# Substitutions in a nanobody against a DUF551 domain-containing protein

Target, DUF551 domain-containing protein: MSEWISVKDRLPEVRRIVLAYDAQTNDINFAFRERGSGNFVDCNSDYYLNTITHWMPLPKPPKETNDEQN

Starting nanobody, numbered sequentially along the chain: QVQLQESGGGLVQPGGSLRLSCAASGYTYGIESMNWVRQAPGEGREWVSGILTFYGVRYYADSVKGRFTIARDNVKNTLYLLMDSLKSDDTAVYYCARSDDSIFDPPYFQYWGQGTQVTVSS

Computed backbone of the complex, before any changes:
Amino acid sequence: MSEWISVKDRLPEVRRIVLAYDAQTNDINFAFRERGSGNFVDCNSDYYLNTITHWMPLPKPPKETNDEQN
Amino acid sequence: QVQLQESGGGLVQPGGSLRLSCAASGYTYGIESMNWVRQAPGEGREWVSGILTFYGVRYYADSVKGRFTIARDNVKNTLYLLMDSLKSDDTAVYYCARSDDSIFDPPYFQYWGQGTQVTVSS
């Protein structure tokens, strides 16, 4: 179960790509916080996302390894 | 283990083009990033571009936007940097680098290639 994190509770590390959510528009973007300012930047457009309310880490895809099958 | 090997560097005139390749071996899972980083003589390392291997998200430094394109061949597990409109200040050793996480900040890259020289000179 995925869990969104409020930007008021904590922020992701700078230069980590996360899912960023704006509760007013219901937009979700791949975004990161830039070094220095800490502002969210949209990976696609390279514009600042000034109204991000929540974020979550990128989910890992499901995977299986040979160690599990032996 | 993850191993990275760059190729495709060379001498090119200003306005010219090159394609760099990075052959990758080892496991590729999840949210890792593959990146290009360059270092000019006497300069620090400068992150150039990155891609998330699973999600396909691409990002570029301001200095190369519109001129460089990052791409990945999933079948061959090969990363490319297509460089167009090259300028003299693009001269550098170009490194392929990987983080096991979605971070694209060079101090956090865990795996590095040996580098390939790109020289842009008239």
């Amino acid at each position: 179960m995925s869990e969104w994190i409020s930007v008021k509770d904590r922020l992701p590390e700078v230069r980590r790509i996360v899912l960023a959510y704006d509760a007013q528009t219901n937009d979700i973007n791949f975004a990161f916080r830039e070094r220095g300012s800490g502002n969210f930047v949209d990976c696609n457009s390279d514009y600042y996302l000034n109204t991000i309310t929540h974020w979550m880490p990128l989910p890992k895809p499901p995977k299986e390894t040979n160690d599990e099958q032996n | 283990q993850v191993q990275l090997q760059e190729s495709g560097g060379g001498l090119v005139q200003p306005g010219g083009s090159l394609r760099l390749s990075c052959a990758a071996s080892g496991y590729t899972y999840g949210i890792e990033s593959m990146n290009w980083v360059r270092q000019a003589p006497g300069e620090g390392r400068e992150w150039v571009s990155g891609i998330l291997t699973f999600y396909g998200v691409r990002y570029y430094a301001d200095s190369v936007k519109g001129r460089f394109t990052i791409a990945r061949d999933n079948v061959k597990n090969t990363l490319y940097l297509l460089m167009d409109s090259l300028k003299s200040d693009d001269t550098a050793v170009y490194y392929c680098a990987r983080s096991d996480d979605s971070i694209f900040d060079p101090p956090y890259f865990q795996y590095w290639g040996q580098g390939t020289q790109v020289t842009v000179s008239s």

All structures and outcomes described here were computed, so they are predictions of binding rather than measurements.

## 1. Position 103

The first design changed isoleucine 103 to asparagine in the binder's CDR3, where the isoleucine lay against target Arg16. Predicted affinity was higher, and this design became the parent.

Asn103 kept the Arg16 contact, while binder Phe104 lost its packing with target Arg15 and Phe32, and binder Asp105 its salt bridge to Arg15. A polar amide may suit the charged surroundings, but the contacts did not explain the gain.

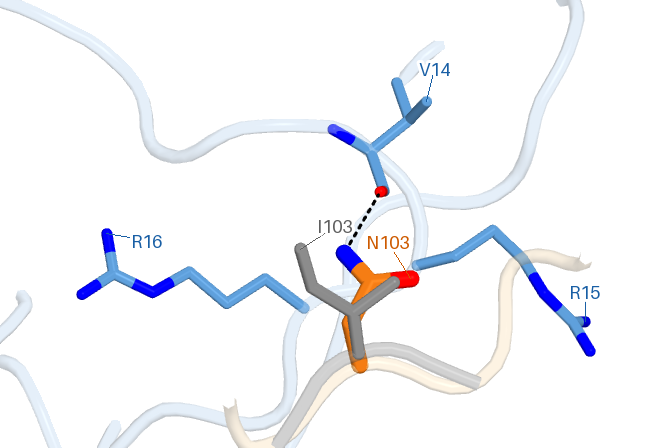
Isoleucine 103 to asparagine, with the old side chain gray, the new one orange and target Val14, Arg15 and Arg16 blue. The close-ups each come from a single predicted structure, whose polar contacts are dashed; some don't hold up in repeat predictions, and the text doesn't count them.

## 2. Position 55

In CDR2, the substitution was tyrosine 55 to leucine. The tyrosine rested against target Phe30 and Leu58 and hydrogen-bonded to the backbone of target Pro59. The calculation strongly disfavored the change.

Leu55 reached only Phe30, and its neighbors rearranged, with binder Val57 leaving target Phe30 and Cys43. Leucine is shorter and has no hydroxyl, so it probably could not span this patch.

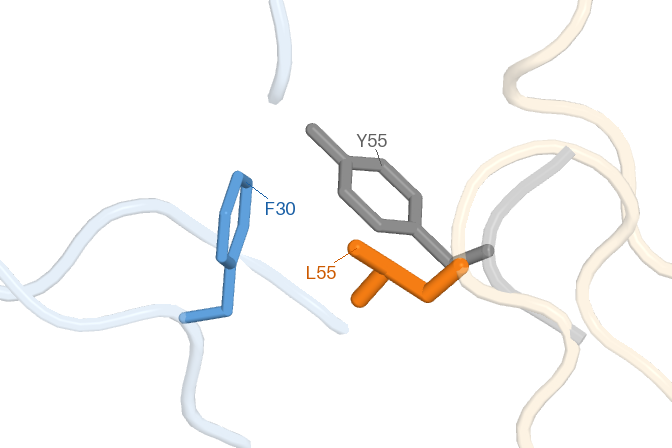
Tyrosine 55 to leucine beside target Phe30, with the old binder laid onto the new pose.

## 3. Positions 29, 52 and 54

This design combined tyrosine 29 to phenylalanine, leucine 52 to isoleucine and phenylalanine 54 to asparagine. In the parent, Tyr29 of CDR1 had no stable partner, while Leu52 and Phe54 of CDR2 touched target Ile17 and Pro61, respectively. It came out far behind in the prediction.

Ile52 and Asn54 kept those partners, and Phe29 grazed target Lys60 and Pro61. Binder Asp101 lost its salt bridge to target Arg16. Removing an aromatic ring from beside a proline may have been costly, but no substitution was tested alone.

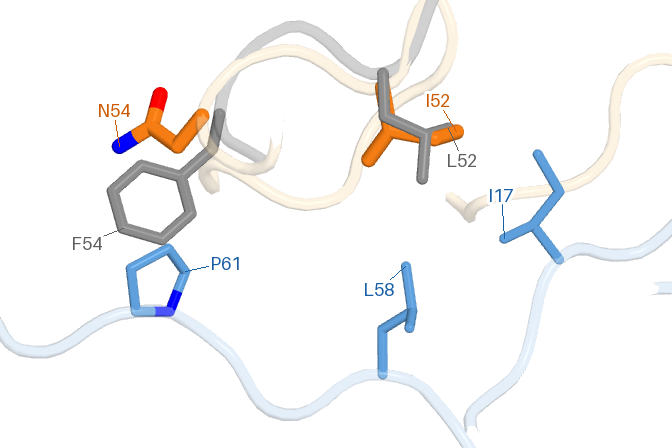
Leucine 52 to isoleucine and phenylalanine 54 to asparagine, with target Ile17, Leu58 and Pro61.

## 4. Position 30

Changing glycine 30 to alanine added a methyl group in CDR1, where the glycine only brushed target Pro61. Predicted affinity was lower than the parent's.

Ala30 touched Pro61 just as lightly, but binder Tyr59 lost its contacts with target Phe32, Cys43 and Asp46. The cost may have come from a shifted pose, since nothing local accounted for it.

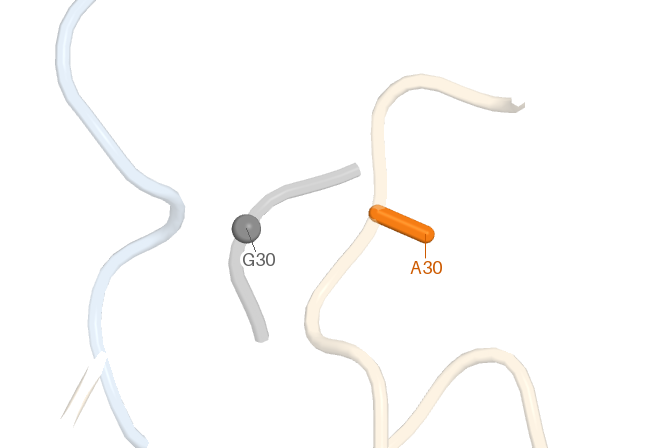
Glycine 30 to alanine, with the old binder laid onto the new pose and no target residue near enough to draw.

## 5. Position 102

The next substitution was serine 102 to glutamate in CDR3. The serine hydrogen-bonded to the backbone of target Ile17 through both its own backbone and its hydroxyl. This design was heavily disfavored by the calculation.

Glu102 kept the backbone pairing and formed a salt bridge with target Arg16. However, the hydroxyl's bond was gone, and binder Tyr59 again left target Phe32, Cys43 and Asp46. Where the backbones run so close, a small hydrogen-bond donor apparently mattered more than a complementary charge.

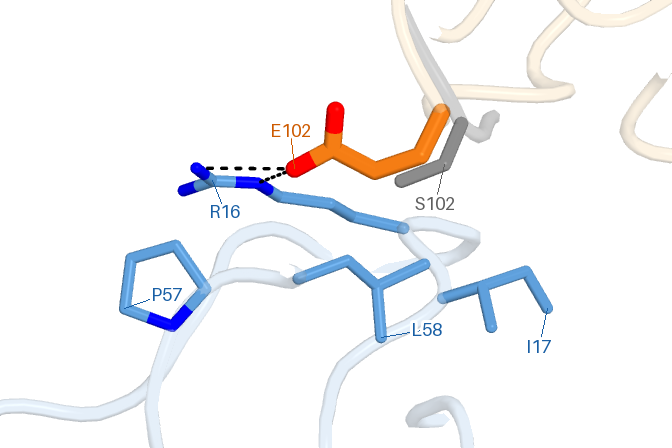
Serine 102 to glutamate, with target Arg16, Ile17, Pro57 and Leu58.

## 6. Position 104

Substituting phenylalanine 104 to tyrosine added a hydroxyl to a CDR3 residue that leaned on target Ile17 and hydrogen-bonded through its backbone to target Arg15. The design came out behind the parent in the prediction.

Tyr104 made the same contacts, which left the result unexplained. One possibility is that the hydroxyl gave up water without finding a partner.

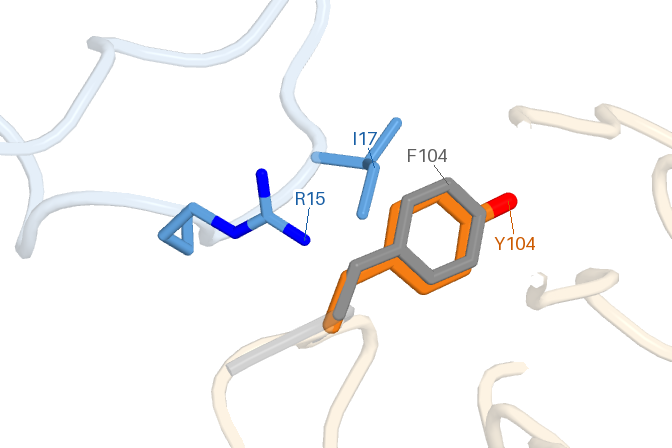
Phenylalanine 104 to tyrosine, with target Arg15 and Ile17.

## 7. Position 103

Here the change was asparagine 103 to glutamate, at the CDR3 residue lying along target Arg16. The calculation disfavored it.

Glu103 still touched Arg16 but formed no salt bridge with it. Binder Phe104 and Asp105 regained the contacts lost in design 1, while binder Tyr59 left target Cys43. These shifts gave no clear explanation, although an unpaired charge at the interface may have carried a penalty.

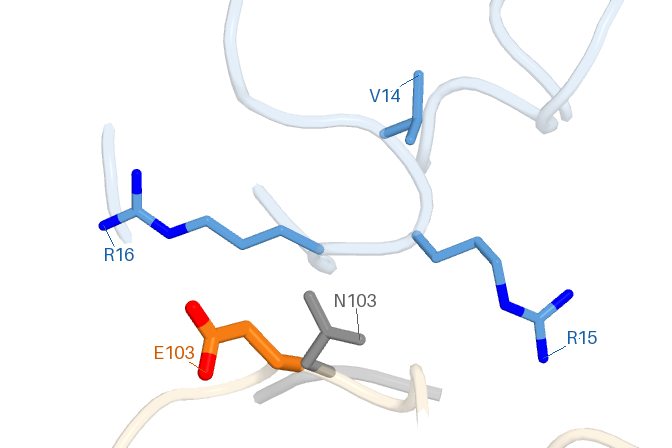
Asparagine 103 to glutamate, with target Val14, Arg15 and Arg16.

## 8. Position 105

Further along CDR3, the substitution was aspartate 105 to leucine. The aspartate sat against target Arg15 and formed a salt bridge with target Arg35. Predicted affinity was much lower.

Leu105 touched both arginines but could not pair with their charges. This basic patch probably needed a carboxylate, which nonpolar contact could not replace.

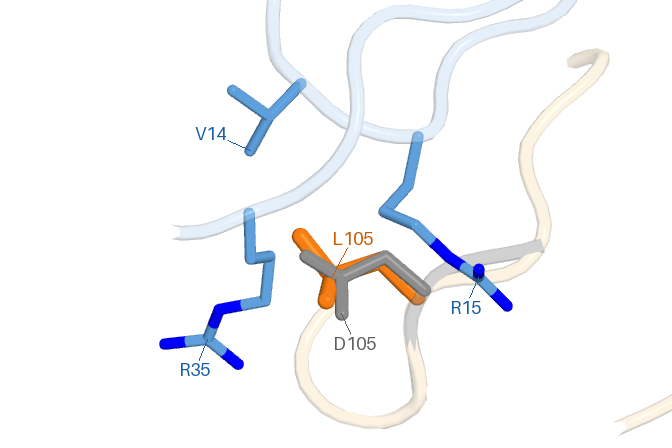
Aspartate 105 to leucine, with target Val14, Arg15 and Arg35.

## 9. Position 104

This design changed phenylalanine 104 to isoleucine. The parent's ring touched target Ile17, and its backbone bonded to target Arg15. The substitution was favored by the calculation and carried forward in the new parent.

Ile104 preserved the backbone bonding and fitted against target Arg15, Ile17 and Phe32, while binder Tyr59 gained contact with target Val41. A compact aliphatic side chain seemed to settle among these residues more easily than a ring.

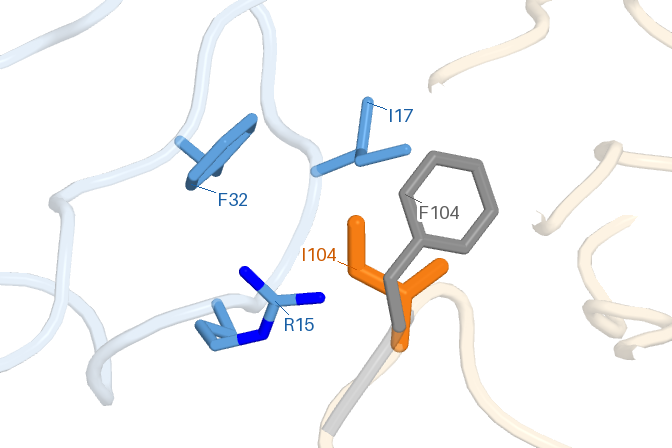
Phenylalanine 104 to isoleucine, with target Arg15, Ile17 and Phe32.

## 10. Positions 26, 103 and 108

Glycine 26 to methionine in CDR1 came together with asparagine 103 to phenylalanine and tyrosine 108 to lysine in CDR3. In the parent, Gly26 made no lasting contact, Asn103 touched target Arg16 and hydrogen-bonded to the backbone of target Val14, and Tyr108 skimmed target Glu13. The combination came out ahead in the prediction and became the parent.

Phe103 lay against Glu13 and Arg16, without the bond to Val14. Met26 found no steady partner, and Lys108 scarcely reached Glu13. A broad ring covering long target side chains is a plausible source of the gain, but the effects were never separated.

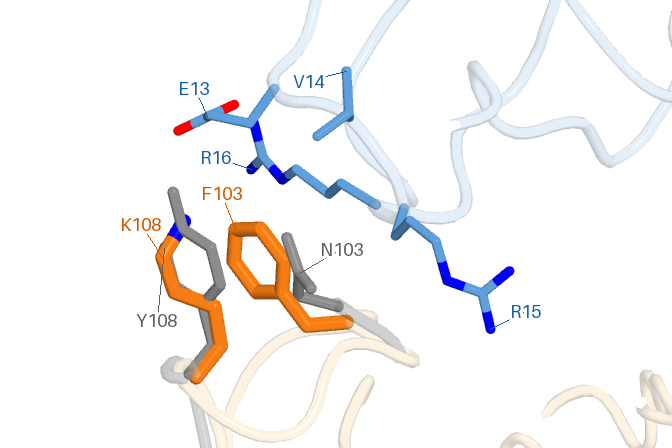
Asparagine 103 to phenylalanine and tyrosine 108 to lysine, with target Glu13, Val14, Arg15 and Arg16.

## 11. Position 104

The change from isoleucine 104 to leucine moved the branch point of a side chain touching target Arg15, Ile17 and Phe32. Predicted affinity was about the same, and the parent was retained.

Leu104 kept Ile17, Phe32 and the backbone bonding to Arg15, though it no longer packed against that arginine. Either aliphatic shape appeared to fit.

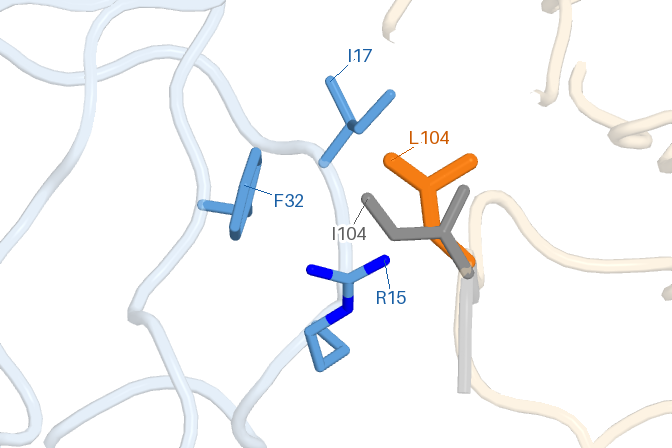
Isoleucine 104 to leucine, with target Arg15, Ile17 and Phe32.

## 12. Position 55

Back in CDR2, tyrosine 55 to aspartate replaced the residue that spanned target Phe30 and Leu58 and bonded to the target's Pro59 backbone. The design fell far behind in the prediction.

Asp55 had no persistent contact, and binder Phe54 and Val57 lost target Pro61 and Phe30, respectively. A short, charged side chain is poorly suited to a hydrophobic surface. As with leucine, the loss of tyrosine's reach and hydroxyl was the likely cause.

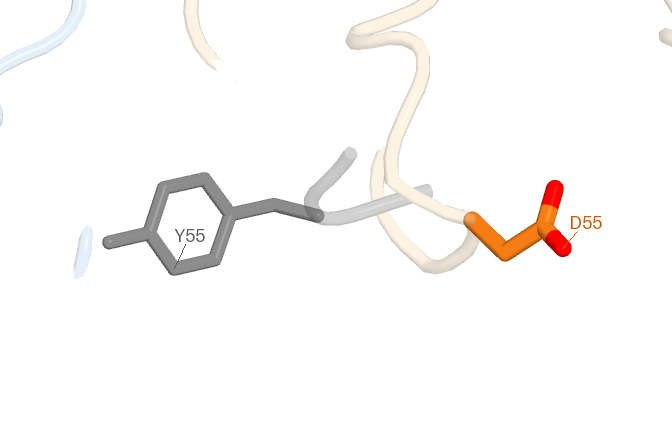
Tyrosine 55 to aspartate, with the old binder laid onto the new pose and no target residue near enough to draw.

## 13. Position 59

Changing tyrosine 59 to phenylalanine removed a hydroxyl from CDR2. The tyrosine touched target Phe32, Val41, Cys43 and Asp46, and hydrogen-bonded to that aspartate. Predicted affinity was far lower.

Phe59 kept only Cys43 from that set and picked up target Ile17. The bond to Asp46 probably both contributed directly and held the ring in position for its wider packing.

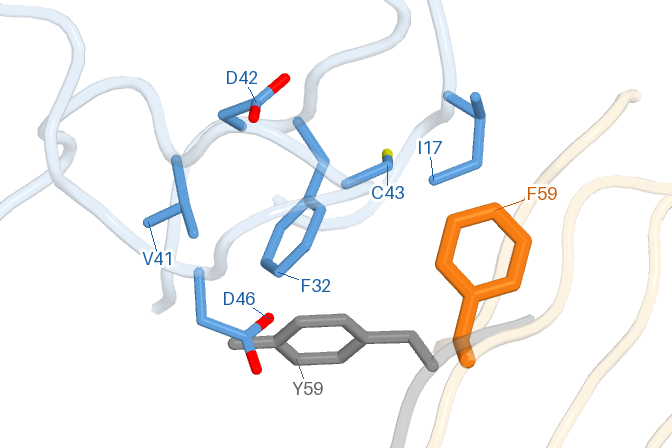
Tyrosine 59 to phenylalanine, with target Ile17, Phe32, Val41, Asp42, Cys43 and Asp46.

## 14. Position 31

In CDR1, the substitution was isoleucine 31 to proline, at a residue contacting target Leu58 and Lys60. It came out roughly level in the prediction and was not carried forward.

Pro31 retained only Leu58. Binder Leu52 also gained contact with Leu58, while binder Asp101 lost its salt bridge to target Arg16. The loop seemed to tolerate proline, perhaps because the hydrophobic contact survived.

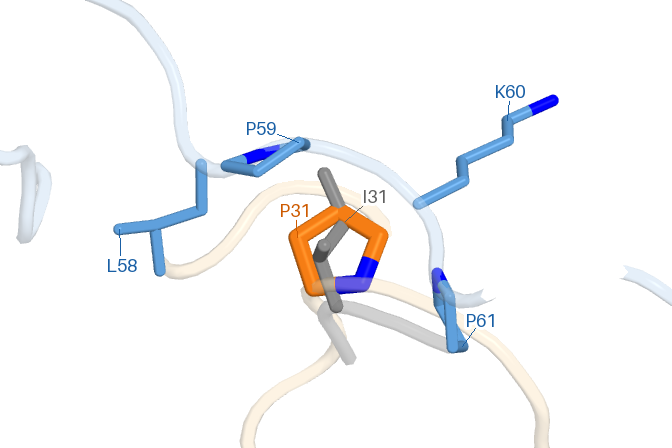
Isoleucine 31 to proline, with target Leu58, Pro59, Lys60 and Pro61.

## 15. Position 104

This design changed isoleucine 104 to aspartate, where the isoleucine sat among target Arg15, Ile17 and Phe32. The calculation disfavored it by a wide margin.

The binder could not be placed reliably, so no new contacts could be assigned. Despite the nearby arginine, a carboxylate probably could not be accommodated against nonpolar Ile17 and Phe32.

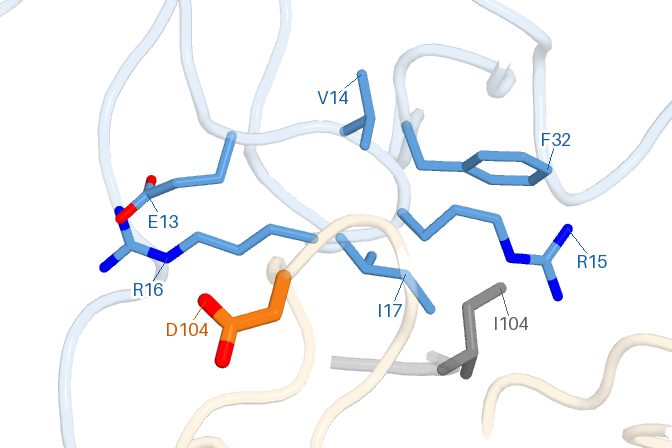
Isoleucine 104 to aspartate, laid onto the parent's pose, with target Glu13, Val14, Arg15, Arg16, Ile17 and Phe32.

## 16. Position 30

With glycine 30 to aspartate, a charge entered CDR1 at a residue in glancing contact with target Pro61. Predicted affinity was essentially unchanged, and the parent stayed.

Asp30 lay against target Lys60 and formed a salt bridge with it. Since alanine had been disfavored here in an earlier parent, the bridge may merely have offset a cost of losing glycine.

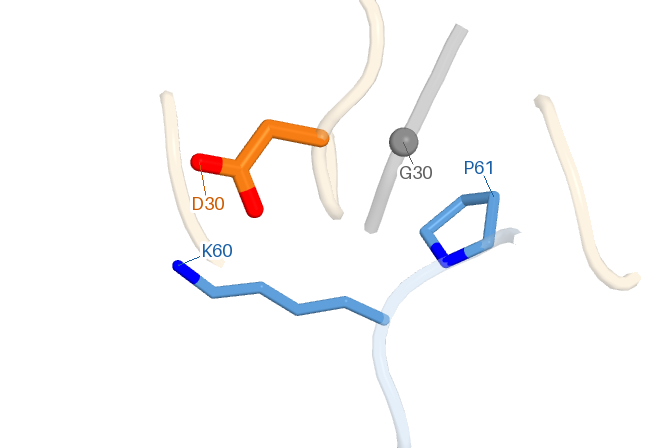
Glycine 30 to aspartate, with target Lys60 and Pro61.

## 17. Positions 55, 59 and 102

This design joined tyrosine 55 to arginine and tyrosine 59 to serine in CDR2 with serine 102 to threonine in CDR3. Besides packing, the old side chains hydrogen-bonded to target Pro59, Asp46 and Ile17, respectively. It finished far behind the parent in the prediction.

No dependable pose emerged. Losing both tyrosines was probably damaging, given the single substitutions at those positions, but the effect of threonine remained unknown.

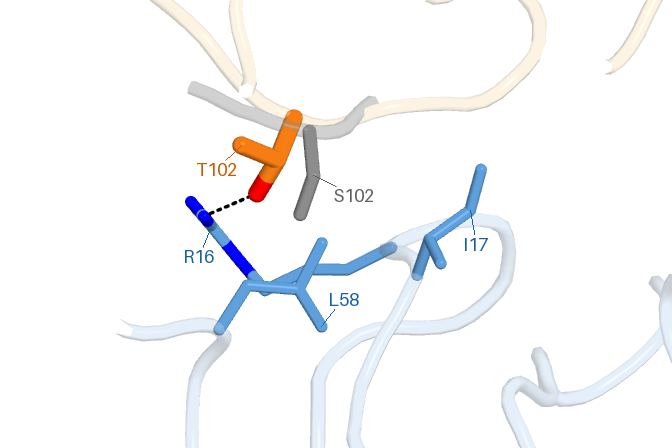
Serine 102 to threonine, with target Arg16, Ile17 and Leu58.

## 18. Position 57

Substituting valine 57 to tyrosine enlarged a CDR2 residue that touched target Phe30 and Cys43. Predicted affinity was lower.

Tyr57 kept Phe30 and exchanged Cys43 for target Asn44. Nearby, binder Tyr59 lost target Phe32, Val41 and its hydrogen bond to Asp46, suggesting that the added bulk displaced it.

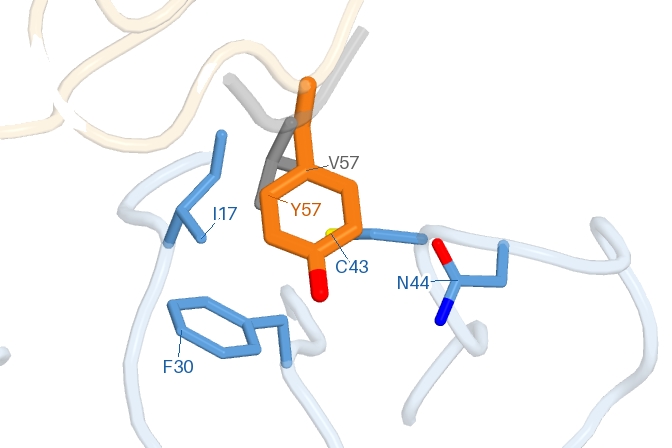
Valine 57 to tyrosine, with target Ile17, Phe30, Cys43 and Asn44.

## What the predictions favor

Design 10 was the best overall, with predicted affinity far higher than the starting nanobody's. It carried Met26, Phe103, Ile104 and Lys108.

Final sequence: QVQLQESGGGLVQPGGSLRLSCAASMYTYGIESMNWVRQAPGEGREWVSGILTFYGVRYYADSVKGRFTIARDNVKNTLYLLMDSLKSDDTAVYYCARSDDSFIDPPKFQYWGQGTQVTVSS

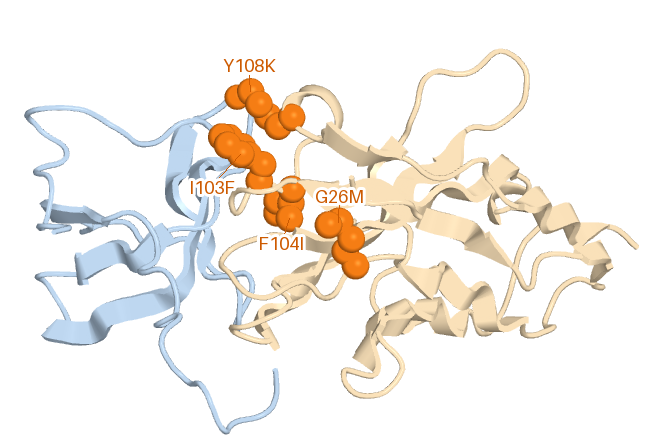
The final complex, with the target pale blue, the binder pale orange and side chains that differ from the start as orange spheres.

The predictions favored an interface carried by CDR2 and CDR3. In CDR2, they called for tyrosine at 55, covering target Phe30 and Leu58 and bonding to the Pro59 backbone, and tyrosine at 59, with its hydroxyl on target Asp46. Compact valine was preferred to tyrosine between them at 57.

In CDR3, they favored serine at 102 against the target's Ile17 backbone, isoleucine or leucine at 104 against target Ile17 and Phe32, and aspartate at 105 facing target Arg35. Binder position 103 accepted asparagine or, alongside other substitutions, phenylalanine. CDR1 offered some latitude, tolerating aspartate at 30 or proline at 31, though not alanine at 30.

The calculation argued against replacing tyrosine 55 or 59, putting an aromatic ring at 104, or removing the charge at 105. It also disfavored the acidic side chains tried at 102, 103 and 104, so a nearby target arginine was not reason enough to add a negative charge.